# Tuning a nanobody against 40S ribosomal protein S12

The target is 40S ribosomal protein S12 from *Lygus hesperus*.

Target sequence: MQNEQEDKQFTIDELRVVVRNSQLCNGLARGLHECVKTIDRSQGHLCILNAGLSEDNYKRVIKALCAKRNVPIVYVNSNMVLGEMVGLARLKPDGTPAKIVKCSCAVIREWGIESEARQAVSKGISASTEIFL

Starting nanobody, numbered sequentially along the chain: QVQLVETGGGLVQAGGSLRLSCAASGNFYSINAMGWYRQAPGKQRELVAAIMSSGSTVYADSVQGRFTISRDNAKNAVYLQMNSLTPEDTAVYFCNAAIRLSPSSYSYERYWGQGTQVTVSS

Backbone model:
Amino acid sequence: MQNEQEDKQFTIDELRVVVRNSQLCNGLARGLHECVKTIDRSQGHLCILNAGLSEDNYKRVIKALCAKRNVPIVYVNSNMVLGEMVGLARLKPDGTPAKIVKCSCAVIREWGIESEARQAVSKGISASTEIFL
Amino acid sequence: QVQLVETGGGLVQAGGSLRLSCAASGNFYSINAMGWYRQAPGKQRELVAAIMSSGSTVYADSVQGRFTISRDNAKNAVYLQMNSLTPEDTAVYFCNAAIRLSPSSYSYERYWGQGTQVTVSS
Repeated sequence: MQNEQEDKQFTIDELRVVVRNSQLCNGLARGLHECVKTIDRSQGHLCILNAGLSEDNYKRVIKALCAKRNVPIVYVNSNMVLGEMVGLARLKPDGTPAKIVKCSCAVIREWGIESEARQAVSKGISASTEIFL
Repeated sequence: QVQLVETGGGLVQAGGSLRLSCAASGNFYSINAMGWYRQAPGKQRELVAAIMSSGSTVYADSVQGRFTISRDNAKNAVYLQMNSLTPEDTAVYFCNAAIRLSPSSYSYERYWGQGTQVTVSS
């Protein structure tokens, strides 16, 4: 019988859709300083945080703010994955990445257009306020 | 196609220790991250700890300093050493892994274990 492995959990591709829709409506804060301001002002709906770096200080600050403001966190593995997701990648003519500008943190301020991916993400963050991908 | 096998749960007195293990098996290219969530009756599932392929770790505030997550890449396994346990740590602990199935994909699929009960008596 199928276990809980597939229920209530979204994928990084679904997160990408949600992030892109937020970008398209100018609802995405990017980078640590913008994200801290957004969360502290209670304007954040979801924080996407790079947990792949060994430096703990920024992670501790973001986690504390998110807990205080009831903002769920999704941890991703690297600055390059997050940078690609939030549109900081440069592409070669064949569509592959030529350069990815690193990004440590992003916060969804506004969701933008509705999608099935947003429904999946919303279910996941309702089930757990901290998720790693 | 991928399975996570959990071991190490059980009953322990407050102040005691347990070590959870989780190993990934099946056909996959690489493991991006592994870790544990827990869920107590009537509560939301919460992240306990995770370790990334880079070696970087994340801990819930309630377990910081008491729990240690570590990894054995040769076995595709992750371990959670749980020290100074309290009754509030009582929950079902679920292993979770983000796994890349093929070298041609940048997507990571998520897999869950079936859960192992941890009970801490006072």

Every structure and binding effect here is a computer prediction, not a measurement.

## Trial 1: A98L and Y106D

With A98L and Y106D in CDR3, the design ranks far worse than the start, which remains the baseline. Binder A98 rests against target L133, while Y106 only grazes target R16. The variant has no reliable pose. Leucine may crowd target L133, but either substitution could be responsible.

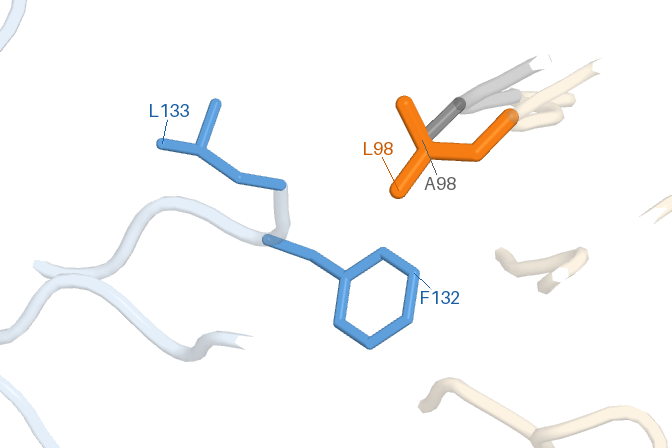
A98L beside target F132 and L133, with the old side chain gray, the new one orange and the target blue. The close-ups each come from a single predicted structure, whose polar contacts are dashed; the discussion ignores those that don't recur across predictions.

## Trial 2: N96D and S107R

N96D and S107R are predicted to weaken binding greatly, and both are dropped. In the baseline, binder N96 lies against target F132, and S107 hydrogen bonds to target D13. The variant cannot be placed with confidence. Arginine might seem to suit target D13, but burying an aspartate beside the ring of target F132 could be costly.

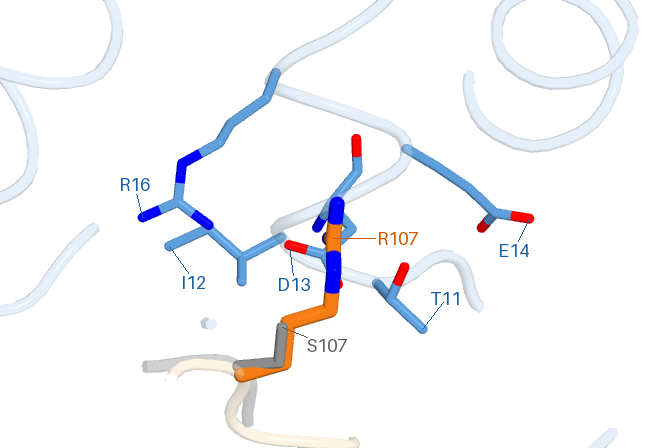
S107R, laid onto the baseline pose, near target T11, D13, E14 and R16.

## Trial 3: S53R and S54M

The CDR2 pair S53R and S54M ranks far worse, leaving the baseline unchanged. Both binder serines make hydrogen bonds, S53 to target N77 and S54 to the backbone of target G52. Longer side chains may not fit here, though there is no dependable pose to confirm it.

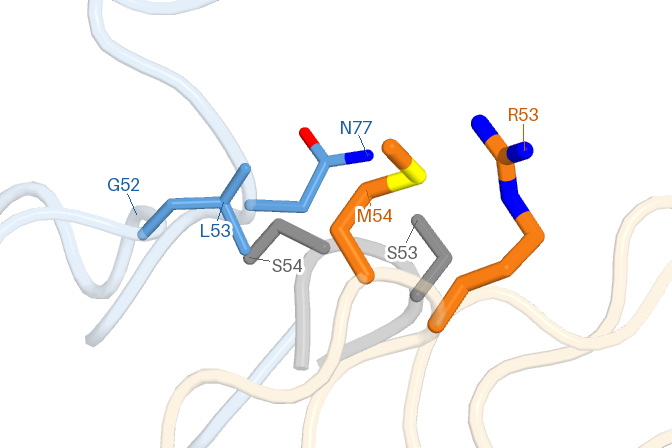
S53R and S54M with target G52, L53 and N77.

## Trial 4: S54D and S56N

Combining S54D with S56N is predicted to strengthen binding, and this becomes the baseline. The serines' hydrogen bonds to target K59 and the backbone of A51, G52 and L53 disappear. Binder D54 merely brushes target N77 and S78, while N56 stays against target G52.

Nearby, binder M52 gains contact with target Y75, and V58 with target A51. Better packing across CDR2 may outweigh the lost bonds, but neither substitution can be credited alone.

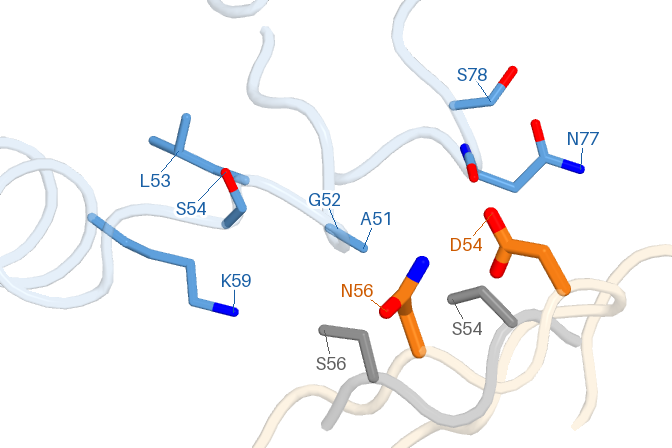
S54D and S56N among target A51, G52, K59 and N77.

## Trial 5: M52F

M52F ranks better and is carried forward. The binder's methionine touches target A51, Y75 and N77. Phenylalanine keeps those partners and also reaches target V76 and F132. Its broad, rigid ring probably fills this largely nonpolar patch more completely, enough to offset a lost hydrogen bond between binder S53 and target N77.

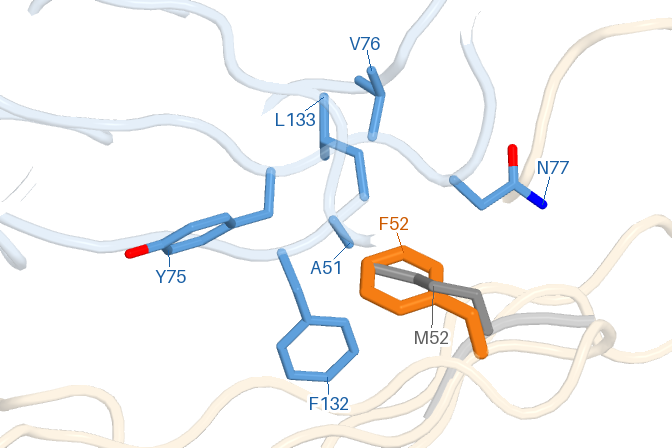
M52F with target A51, Y75, V76, N77 and F132.

## Trial 6: F52Y and S107Y

F52Y with S107Y ranks about the same, so the baseline stays. Binder Y52 gives up packing against target Y75, V76 and F132, but touches target L133 and hydrogen bonds to its backbone. Binder D54 and N56 gain bonds to target N77, while N32 loses its bonds to target N77 and L133. These trades may cancel. Binder Y107 sits against target D13, as the serine does.

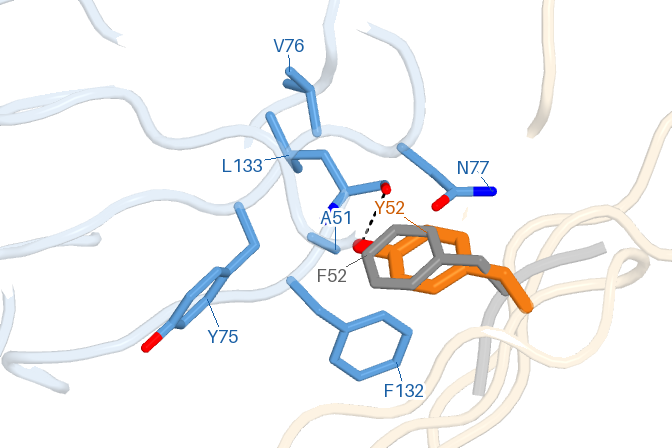
F52Y among target Y75, N77, F132 and L133.

## Trial 7: F52Y and S107L

Pairing F52Y with S107L leaves predicted binding essentially unchanged, and neither is kept. The same trades recur, with an added hydrogen bond from binder Y52 to the backbone of target Y75. Binder L107 still touches target D13. The tyrosine hydroxyl seems to rearrange the polar network without improving it.

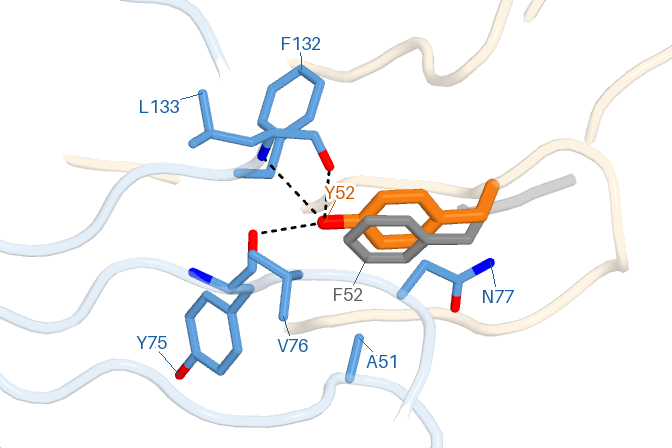
F52Y beside target A51, Y75, N77 and L133.

## Trial 8: N56S and N96L

The design with N56S and N96L is expected to be a weaker binder and is set aside. Binder S56 only skims target A51 and G52, where asparagine fits closely. Binder L96 still meets target F132, but framework Y37 loses contact with target I131 and moves its hydrogen bond from the backbone of target F132 to that of E130. Binder Q44 also loses its packing against target A127. Either the looser CDR2 or these framework changes could explain the decline.

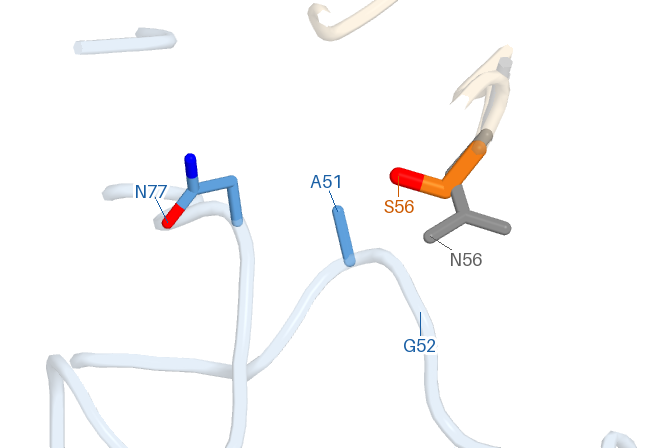
N56S near target A51, G52 and N77.

## Trial 9: N32W and D54E

N32W and D54E together rank level with the baseline, which is retained. Binder N32 hydrogen bonds to target N77 and the backbone of L133. Tryptophan loses both bonds and leans on target N77, as does the longer E54. The added packing may compensate for the missing bonds.

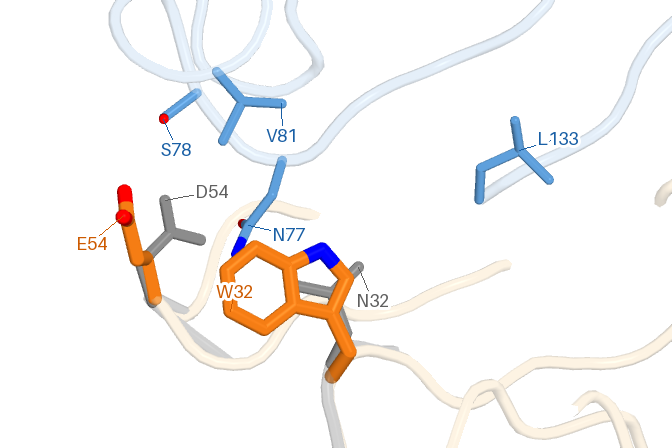
N32W and D54E with target N77, S78, V81 and L133.

## Trial 10: F52S and Y108Q

F52S and Y108Q are predicted to weaken binding sharply and are discarded. Binder S52 hydrogen bonds to target N77 and touches F132, but no longer reaches target A51, Y75 or V76. Binder Q108 scarcely meets target I12, which the tyrosine rests on. Binder N32 also loses its hydrogen bonds, and Y37 its packing against target F132. Stripping aromatic rings from nonpolar contacts is the likely cost, though each one's share is unknown.

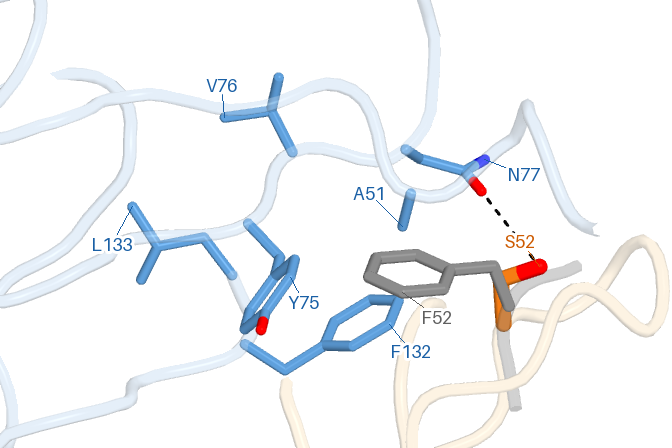
F52S with target A51, Y75, V76, N77 and F132.

## Trial 11: Y106H and Y108F

Y106H with Y108F makes no real difference to the ranking, and the baseline holds. Binder position 106 exchanges contact with target T96 for a hydrogen bond from its own backbone to target R16. Binder F108 stays against target I12, suggesting that this contact does not need the hydroxyl.

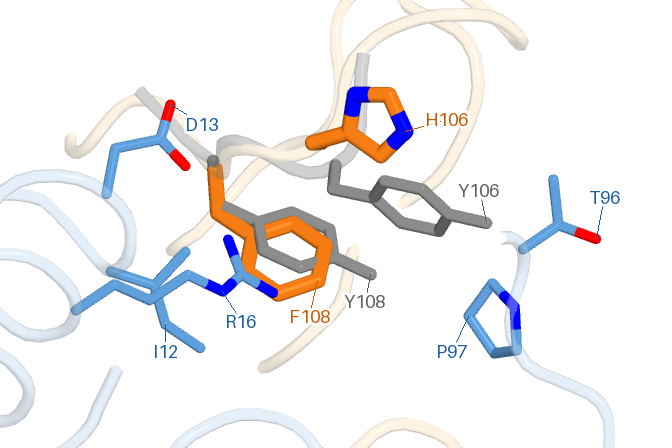
Y106H and Y108F near target I12, R16 and T96.

## Trial 12: Y59R and S107A

With Y59R and S107A, expected binding is much the same, and neither is adopted. Binder position 59 hydrogen bonds to target K63 through its own backbone, which probably explains why it tolerates a very different side chain. Binder A107 retains only a glancing contact with target D13.

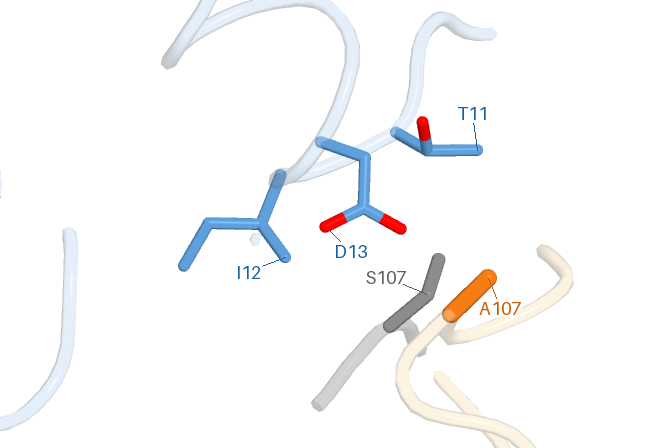
S107A beside target T11, I12 and D13.

## Trial 13: F52V and R110L

F52V plus R110L ranks far worse and is not carried forward. Valine has much less reach than the binder's F52 ring. Binder R110 lies against target Q9 and L133 and hydrogen bonds to the backbone of target F132, a bond leucine's side chain cannot make. Both losses are plausible causes, but the variant has no trustworthy pose.

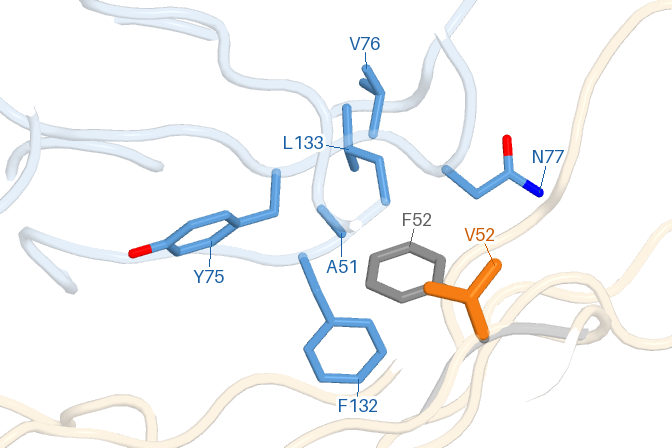
F52V, laid onto the baseline pose, among target A51, Y75, V76 and F132.

## Trial 14: D54S and S107D

D54S and S107D give what is expected to be a stronger binder, the new baseline. The restored binder S54 hydrogen bonds to target N77, and S53 regains its bond there. Where binder S107 simply touches target D13, aspartate also reaches target T11, hydrogen bonding to it and to the backbone of D13.

This brings two negative charges close together. The new bonds appear to outweigh any repulsion, although this trial cannot apportion the gain between the substitutions.

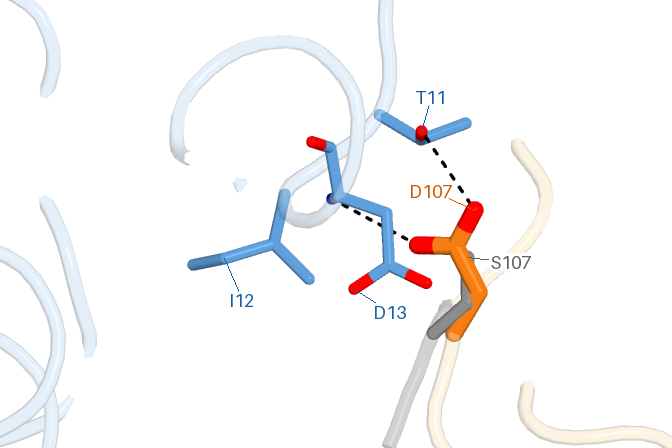
S107D with target T11, I12 and D13.

## Trial 15: N56Q

On its own, N56Q ranks far worse, so asparagine stays. Binder N56 nestles against target A51 and G52, whereas the variant takes a different pose, with Q56 against target V36 and D40. One extra methylene may be too much for the close fit at the original site.

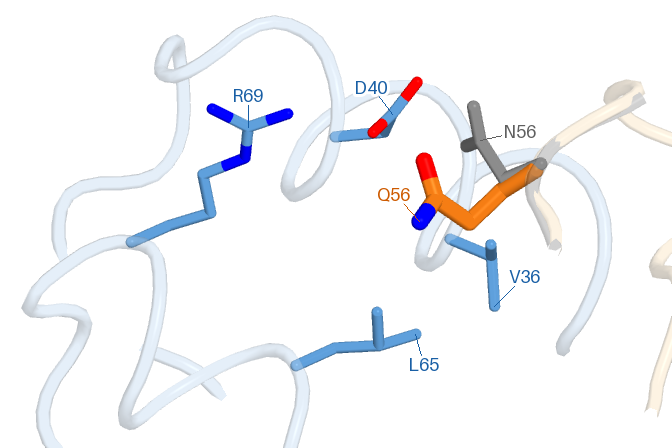
N56Q, with the baseline binder laid onto the variant's pose, near target V36, D40, L65 and R69.

## Trial 16: D107Y

D107Y is predicted to weaken binding, and aspartate is retained. Binder Y107 touches target D13 but loses the hydrogen bonds to target T11 and the D13 backbone. Since nothing else is substituted, aspartate's contacts seem to be worth more than relief from the neighboring negative charge.

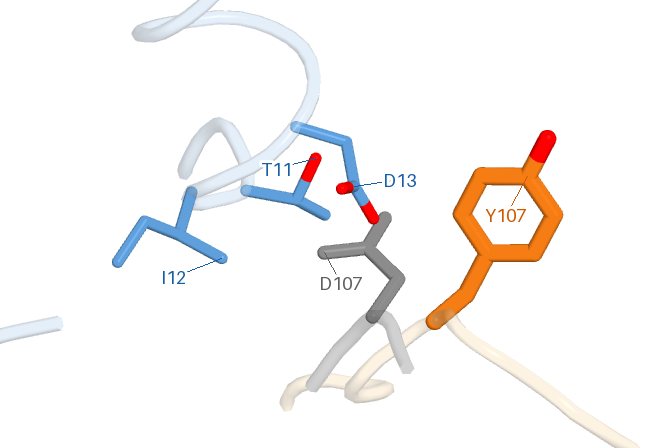
D107Y beside target T11, I12 and D13.

## The final design

The best design comes from trial 14 and carries M52F, S56N and S107D, with position 54 back to serine. It ranks far better than the start, and its interface is predicted with confidence.

Final sequence: QVQLVETGGGLVQAGGSLRLSCAASGNFYSINAMGWYRQAPGKQRELVAAIFSSGNTVYADSVQGRFTISRDNAKNAVYLQMNSLTPEDTAVYFCNAAIRLSPSSYDYERYWGQGTQVTVSS

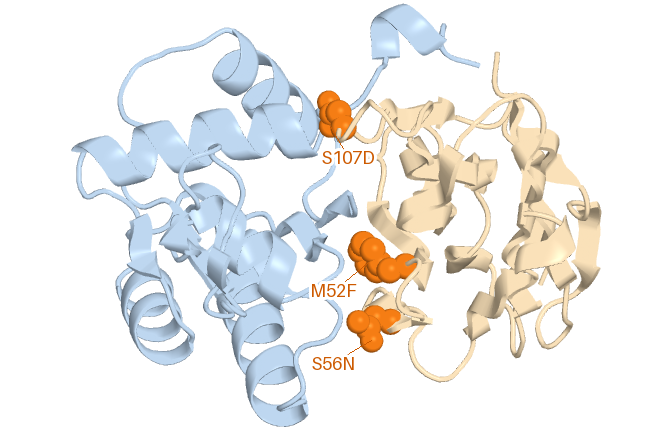
The whole complex, with the target pale blue, the binder pale orange and the M52F, S56N and S107D side chains as orange spheres.

## What this target wants

The predictions favor a binder that surrounds target F132, here with A33, Y37, L47, A50, F52 and N96. Binder Y37 and R110 also hydrogen bond to that residue's backbone. Framework R45 and D61 add salt bridges to target D7 and K63, though no trial tests them.

In the binder's CDR2, phenylalanine is favored at 52, with tyrosine variants comparable. Small serines at 53 and 54 supply hydrogen bonds to target N77, and a compact asparagine at 56 fits against target A51 and G52. In CDR3, the predictions favor aspartate at 107 to accept hydrogen bonds, and apparently a ring at 108 against target I12.

The clearest substitutions to avoid are N56Q and D107Y, each tested alone. Paired trials also argue, less directly, against shrinking binder position 52, putting long side chains at both 53 and 54, enlarging A98, or replacing N96 or R110.